A nanobody and its variants against an Escherichia coli hydrolase

The starting design was a 126-residue nanobody (VHH), modelled with all three binding loops, CDR1 to CDR3, against an alpha/beta fold hydrolase from Escherichia coli. All structures here were computed, and every statement about binding is a prediction from those models rather than a measurement.

Target sequence: MRNNIENIDMKTQNKLSFSENGPYNNKHGFPPMFFLYNTTLGENFFERQISFFSYRYRTFSVSISNDTCGDTTCSHTENDLKHHGNRIIALADSMNIKKFIICCVSENSNIALNTGAIYHDRVCGIILIGASFLDKKKINIVNPQPIKTITQPVLLLYGEHENGSITYPSEKINSKIKHPRVVMIPDGDKPVNRKQYSFTNNVIQYWLNDYFC

Starting design: EVQLVESGGGLVQPGGSLRLSCAASGFSGFSFYWIHWVRRAPGKGEELVARIAPANGSTYYADSVKGRFTISADISKNTAYLQMNSLRVEDTAVYYCARSPFIYDGGLPPGYFDHWGQGTLVTVSS

Computed backbone of the complex, before any changes:
Amino acid sequence: MRNNIENIDMKTQNKLSFSENGPYNNKHGFPPMFFLYNTTLGENFFERQISFFSYRYRTFSVSISNDTCGDTTCSHTENDLKHHGNRIIALADSMNIKKFIICCVSENSNIALNTGAIYHDRVCGIILIGASFLDKKKINIVNPQPIKTITQPVLLLYGEHENGSITYPSEKINSKIKHPRVVMIPDGDKPVNRKQYSFTNNVIQYWLNDYFC
Amino acid sequence: EVQLVESGGGLVQPGGSLRLSCAASGFSGFSFYWIHWVRRAPGKGEELVARIAPANGSTYYADSVKGRFTISADISKNTAYLQMNSLRVEDTAVYYCARSPFIYDGGLPPGYFDHWGQGTLVTVSS
Repeated sequence: MRNNIENIDMKTQNKLSFSENGPYNNKHGFPPMFFLYNTTLGENFFERQISFFSYRYRTFSVSISNDTCGDTTCSHTENDLKHHGNRIIALADSMNIKKFIICCVSENSNIALNTGAIYHDRVCGIILIGASFLDKKKINIVNPQPIKTITQPVLLLYGEHENGSITYPSEKINSKIKHPRVVMIPDGDKPVNRKQYSFTNNVIQYWLNDYFC
Repeated sequence: EVQLVESGGGLVQPGGSLRLSCAASGFSGFSFYWIHWVRRAPGKGEELVARIAPANGSTYYADSVKGRFTISADISKNTAYLQMNSLRVEDTAVYYCARSPFIYDGGLPPGYFDHWGQGTLVTVSS
């Protein structure tokens, strides 16, 4: 995995840092997977997923800006969410990628969901990891279209033993996401993509097979 | 249609052993369901005895049966098993197999039992 020197070269100062892996089987029939990380998580946060999926899938580890709110209840502004979405799309455009899947932790779910809502022809699937997605106060889909729904497949993964109560998907989340799959990982601990990486990878692969074969 | 069929119950003396089976049919994705054994003793409520998630082998046992009972699953046969050793009179009950999803597509929440078997009677007596 290597950083893209273009961020250092900075034509506009808005390019995302990223690294690319695969597909190592040299077949290109599947949408690329964008794994979004921030400086809090670190560039290797999704290494177990990238190692596993890069055989069949073109995979990207993509840095999003250091926009953590810590453990506060703050949410991204509408302009921040549009800005992040536009940068992700610009990256995909620069690589001539028409359709792709976004994977991120649920704390960044607003970036993924709003990018998918605005660019529904580009984001063909969304994977959210962590129970914080289930807190309906944290879901704010700011979509300029008259339809404020996510029609793409969405996979939501969380561990049985994550902090806070294990909760059902809220009615509001279900009404905005038309094709959700919610998976509680047995005995799972946050972050499940690292601590239960084998089970996590299998569940993601089953979801990919159901929707993207 | 979803079916869970228990077998292997019977009469056994204290200290003996039985192996219960729960054969599942009528659905796909057996490995992505919790499979539970629940028992109901005469005049008592339901007690969760053991559970297994076949996909990763995760198990739980009630304190009353730890060290004596072992739950397992054979994904290729869509079957869960409860090996009951060192049986005691207080283990006398109707044993039910029940499932709950831990994957759901807008359906029931995790931990909800959506299907039950008919039960199999285990009697432990001299």

Numbering runs sequentially along each chain and follows no antibody scheme; every residue numbered above 126 belongs to the target. CDR3 lay along a target strand, with F102 and Y104 making backbone-to-backbone hydrogen bonds to M184 and V182. CDR2 gathered around target P186, while F32 of CDR1 rested on the helix residue Y206. Two salt bridges joined binder R51 to E160 and binder D105 to R181. Each variant was made from, and compared with, the best design so far, called the parent.

First, A53R was examined, and predicted binding was diminished. In the parent, the small A53 of CDR2 sat against target P186. Arginine is much longer and charged, so it may have crowded this spot, although the variant could not be placed reliably enough to tell.

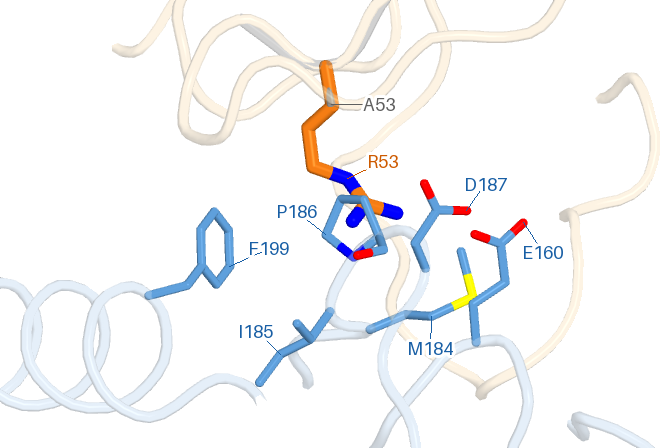
A53R laid onto the parent's pose near target P186, D187 and F199, with the old side chain gray, the new one orange and target residues blue. Throughout, dashed lines are the polar contacts of just the one model drawn; the description keeps to bonds found in a majority of the models.

The predicted effect of D105Q was unfavorable for binding. D105 in CDR3 had paired with the positive R181 on the target strand. Glutamine can form hydrogen bonds but carries no charge, which could explain why the variant found no dependable binding position.

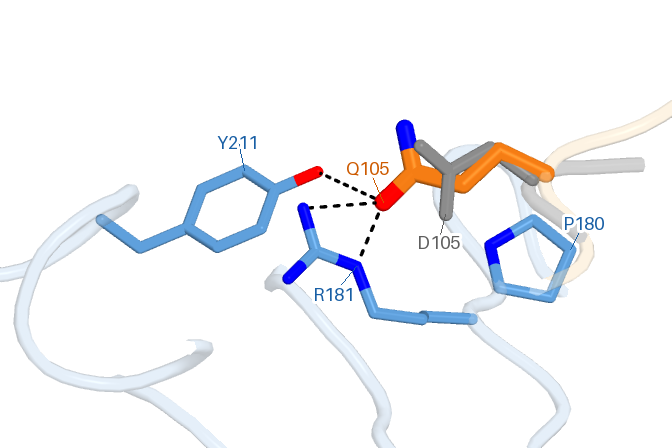
D105Q beside target P180, R181 and Y211.

Carrying R51M, the binder was expected to attach less firmly. Methionine kept a long, flexible side chain at this CDR2 position but removed the charge that had paired with target E160. The variant's placement was uncertain, and losing the salt bridge was the likely cause.

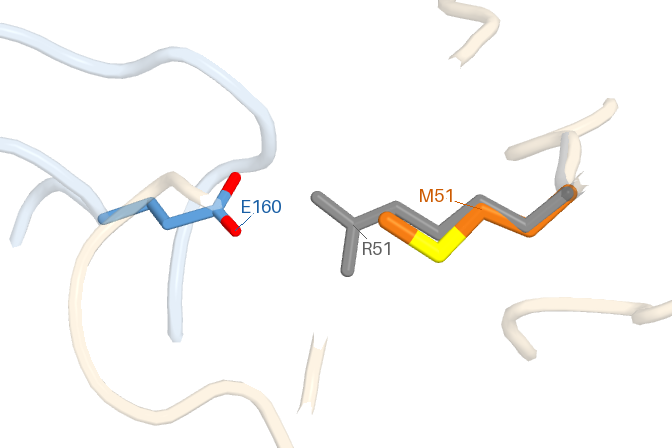
R51M laid onto the parent's pose, with target E160.

On the next prediction, F32I + R51V would make binding weaker. The replacements removed the aromatic ring that had met target Y206 and the charge facing E160, leaving two smaller, branched side chains. No trustworthy pose emerged, and the loss could not be divided between them.

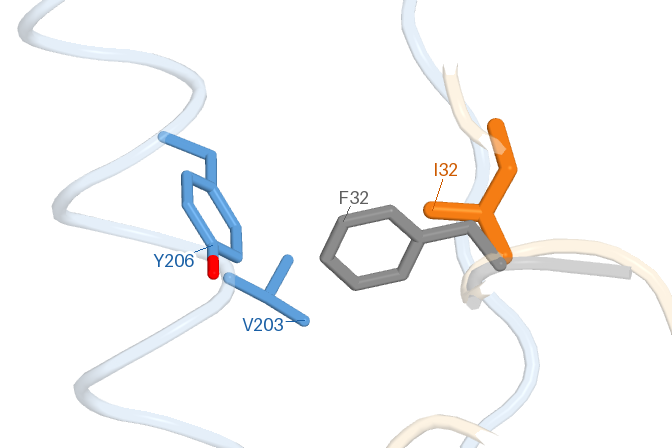
F32I laid onto the parent's pose, with target V203 and Y206.

When S58Q was examined, modelled binding was reduced. S58 in CDR2 had formed a hydrogen bond with D187 in a target loop. Glutamine is also polar, but its longer reach may have suited that spacing poorly. The model was too uncertain to show its contacts.

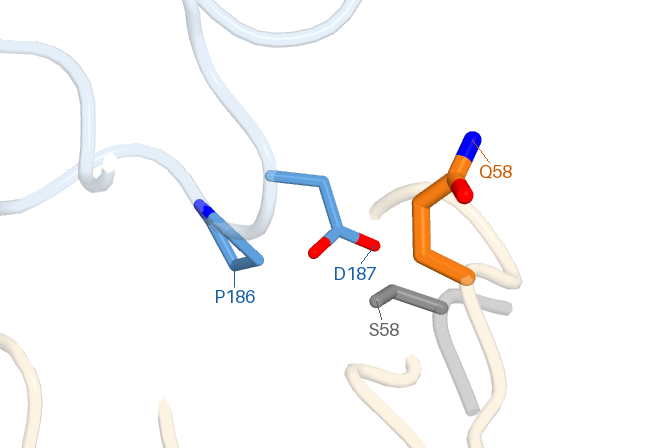
S58Q beside target P186 and D187.

For P110L, the computed effect on binding was unfavorable. P110 in CDR3 had nestled against target Y168 and M184, whereas the variant had no well-defined position. Leucine is hydrophobic too, so what went missing was perhaps proline's compact shape or its restraint on the backbone.

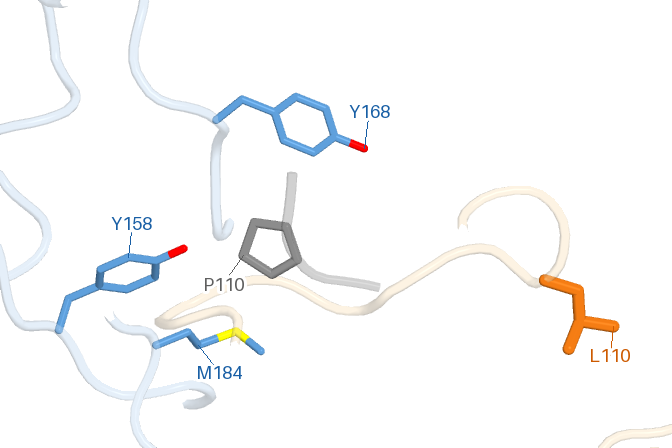
P110L laid onto the parent's pose near target Y158, Y168 and M184.

With N56A + F102Y, the binder was predicted to attach about as firmly as before. In CDR2, A56 still touched target P186 and F199 but lacked asparagine's hydrogen bond to the P186 backbone. In CDR3, Y102 kept phenylalanine's backbone bond to M184 and its contacts with P186 and F199, while P110 lost touch with Y168. Either both replacements were tolerated or their effects cancelled. Neither was carried forward.

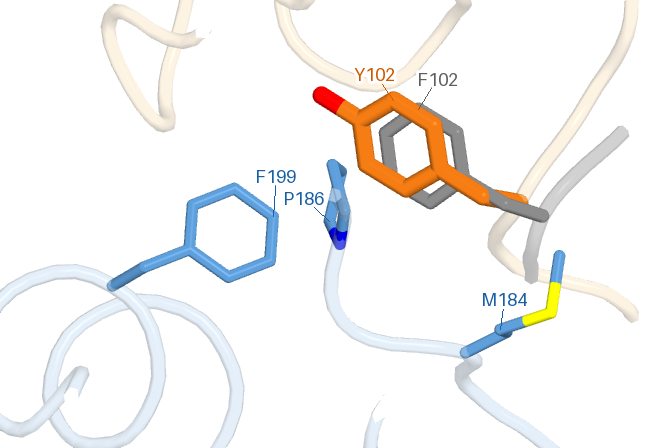
F102Y among target M184, P186 and F199.

According to the model, Y104D + D105S would weaken binding. Binder Y104 had lain against target P169 and V182, and D105 had paired with R181. Putting a charge on a nonpolar patch while removing the neighboring salt bridge offered two plausible penalties, but no reliable pose was available to inspect. The starting design remained the parent.

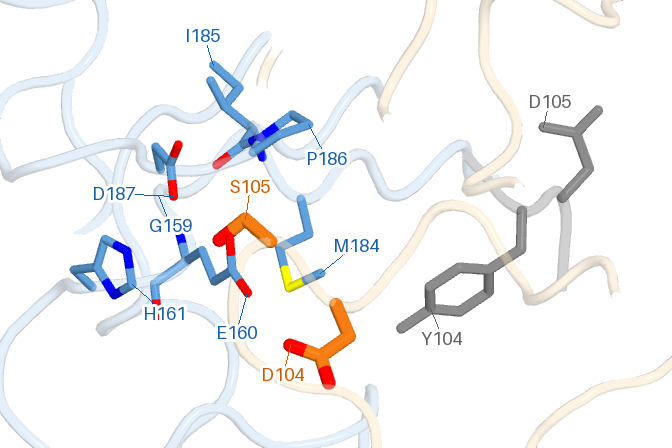
Y104D + D105S laid onto the parent's pose, with target residues including E160, M184 and P186.

Next, I103L + Y104W was examined, and predicted binding was greatly enhanced. L103 retained isoleucine's contacts with target R181 and V183 and also reached Y206. W104 kept the backbone bond and packing with V182, and touched M184 in place of P169. Leucine branches farther from the backbone than isoleucine, and tryptophan offers a broader ring system than tyrosine, so together they probably covered this largely nonpolar surface more fully. This variant became the parent.

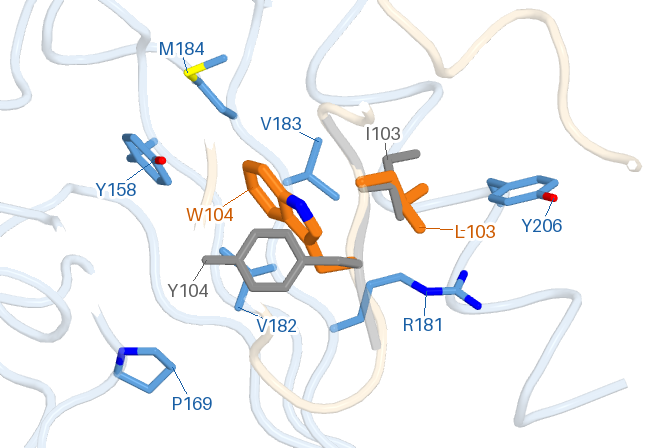
I103L + Y104W against target P169, R181 to M184, and Y206.

The reversal W104Y had an unfavorable predicted effect on binding. Tyrosine preserved both interactions with target V182 but did not reach M184, and binder P109 lost its contact with Y168. Because L103 stayed in place, this comparison isolated a contribution from tryptophan, plausibly through its larger surface. W104 was kept.

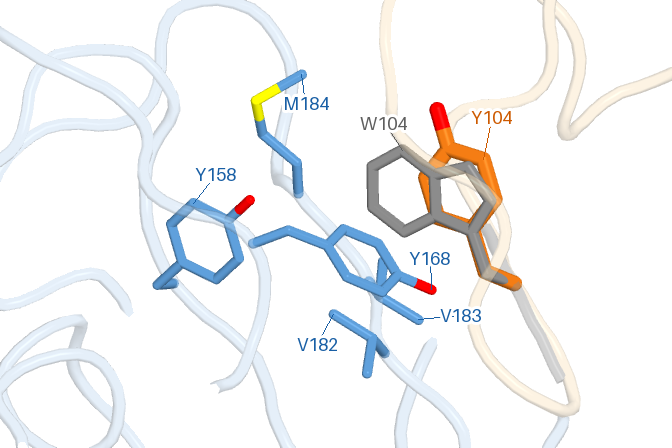
W104Y near target Y168, V182 and M184.

Carrying R51F, the binder was expected to attach far less firmly. A rigid, uncharged ring could not reproduce the salt bridge to target E160, and the model gave no convincing arrangement of the complex. As with methionine and valine at this position, the result fitted a need for arginine's positive charge.

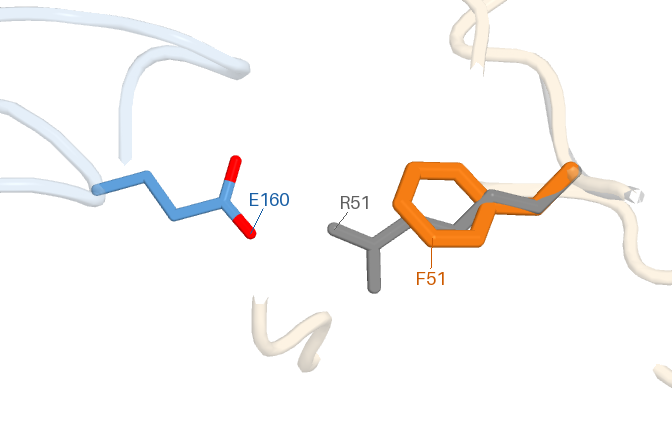
R51F laid onto the parent's pose, with target E160.

As predicted by the model, L108K would make binding stronger. L108 in CDR3 had made no consistent target contact, and lysine only grazed E171 and N174. Elsewhere, binder W104 gained contact with Y168, and the G107 backbone formed a hydrogen bond to N174. A positive side chain near the acidic E171 may have helped the loop settle against the target. K108 was carried forward.

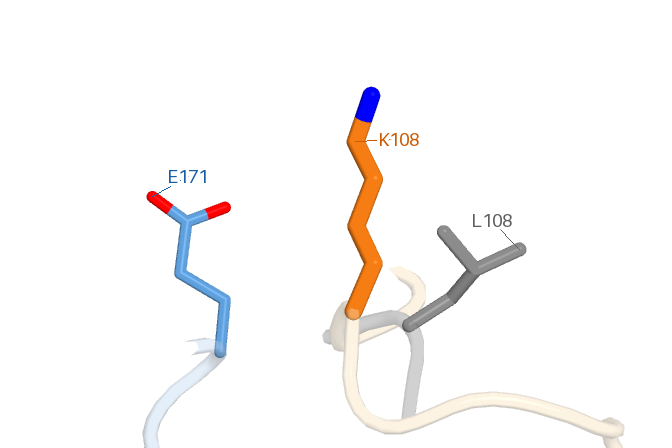
L108K beside target E171.

K108R was then examined, and computed binding was essentially unaffected. Where lysine had brushed target E171 and N174, arginine made similarly slight contact with Y168, P169 and E171. This suggested that charge or polarity mattered more here than exact shape. The parent kept K108.

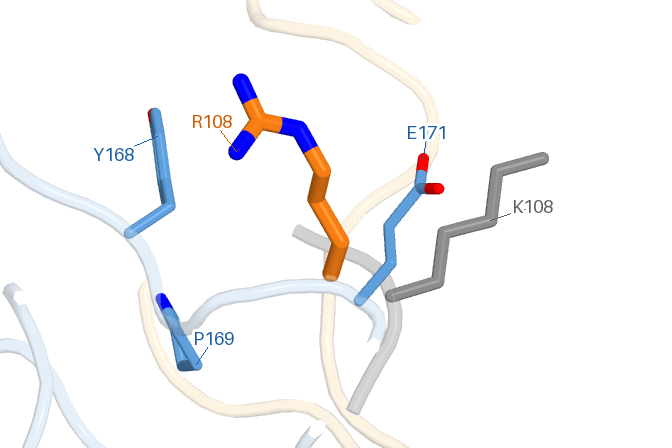
K108R near target Y168, P169 and E171.

The modelled effect of G107S was favorable for binding. Glycine's backbone hydrogen bond to target N174 gave way to a backbone-to-backbone bond with I173, against which serine also rested. The binder's P101 backbone gained a hydrogen bond to Y168, and P109 shifted from Y168 to P169 and S170. Serine is less flexible than glycine and may have favored a CDR3 shape that matched this target loop. The variant became the parent.

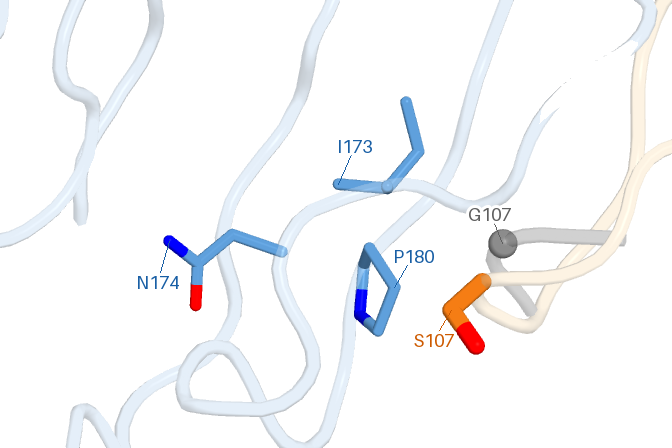
G107S beside target I173, N174 and P180.

With the reversal L103I, the binder was predicted to attach much less firmly. Isoleucine still met target R181 and V183 but no longer reached Y206, and binder P110 lost contact with Y168. The two side chains contain the same atoms, so the difference probably lay in where they branch. L103 was retained.

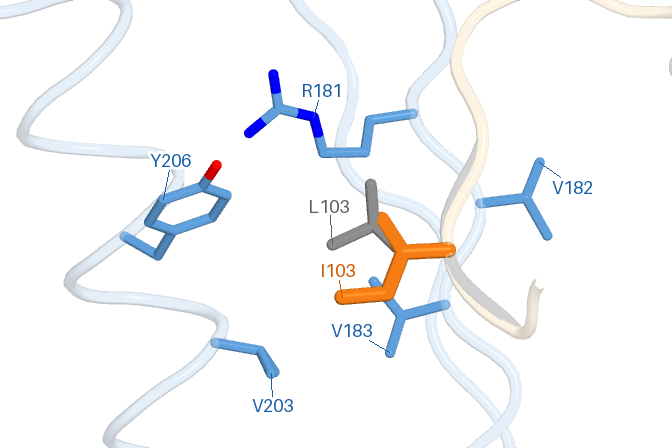
L103I among target R181, V183, V203 and Y206.

The best design overall carried I103L + Y104W + G107S + L108K, all in CDR3, and its predicted binding was far better than that of the start.

Final design: EVQLVESGGGLVQPGGSLRLSCAASGFSGFSFYWIHWVRRAPGKGEELVARIAPANGSTYYADSVKGRFTISADISKNTAYLQMNSLRVEDTAVYYCARSPFLWDGSKPPGYFDHWGQGTLVTVSS

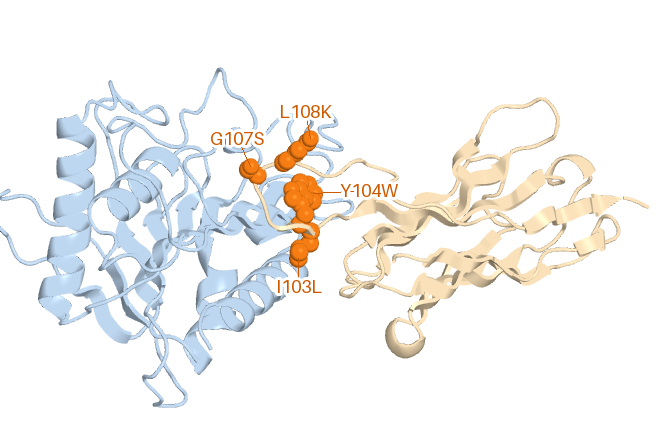
The whole final complex, with the target pale blue, the binder pale orange and the side chains that differ from the start as orange spheres.

Taken together, the predictions favored a CDR3 that paired its backbone with the target strand at V182 and M184 and covered the adjacent surface with well-fitted hydrophobic side chains. That meant leucine at binder position 103, reaching Y206, and tryptophan at 104. Beside the target loop from Y168 to N174, they favored serine over glycine at 107 and lysine or arginine over leucine at 108.

Around this core, the predictions favored keeping R51 opposite E160 and D105 opposite R181, along with the compact A53, S58 and P110. The changes to avoid were removing either of those charges, enlarging those compact residues, and returning to isoleucine at 103 or tyrosine at 104.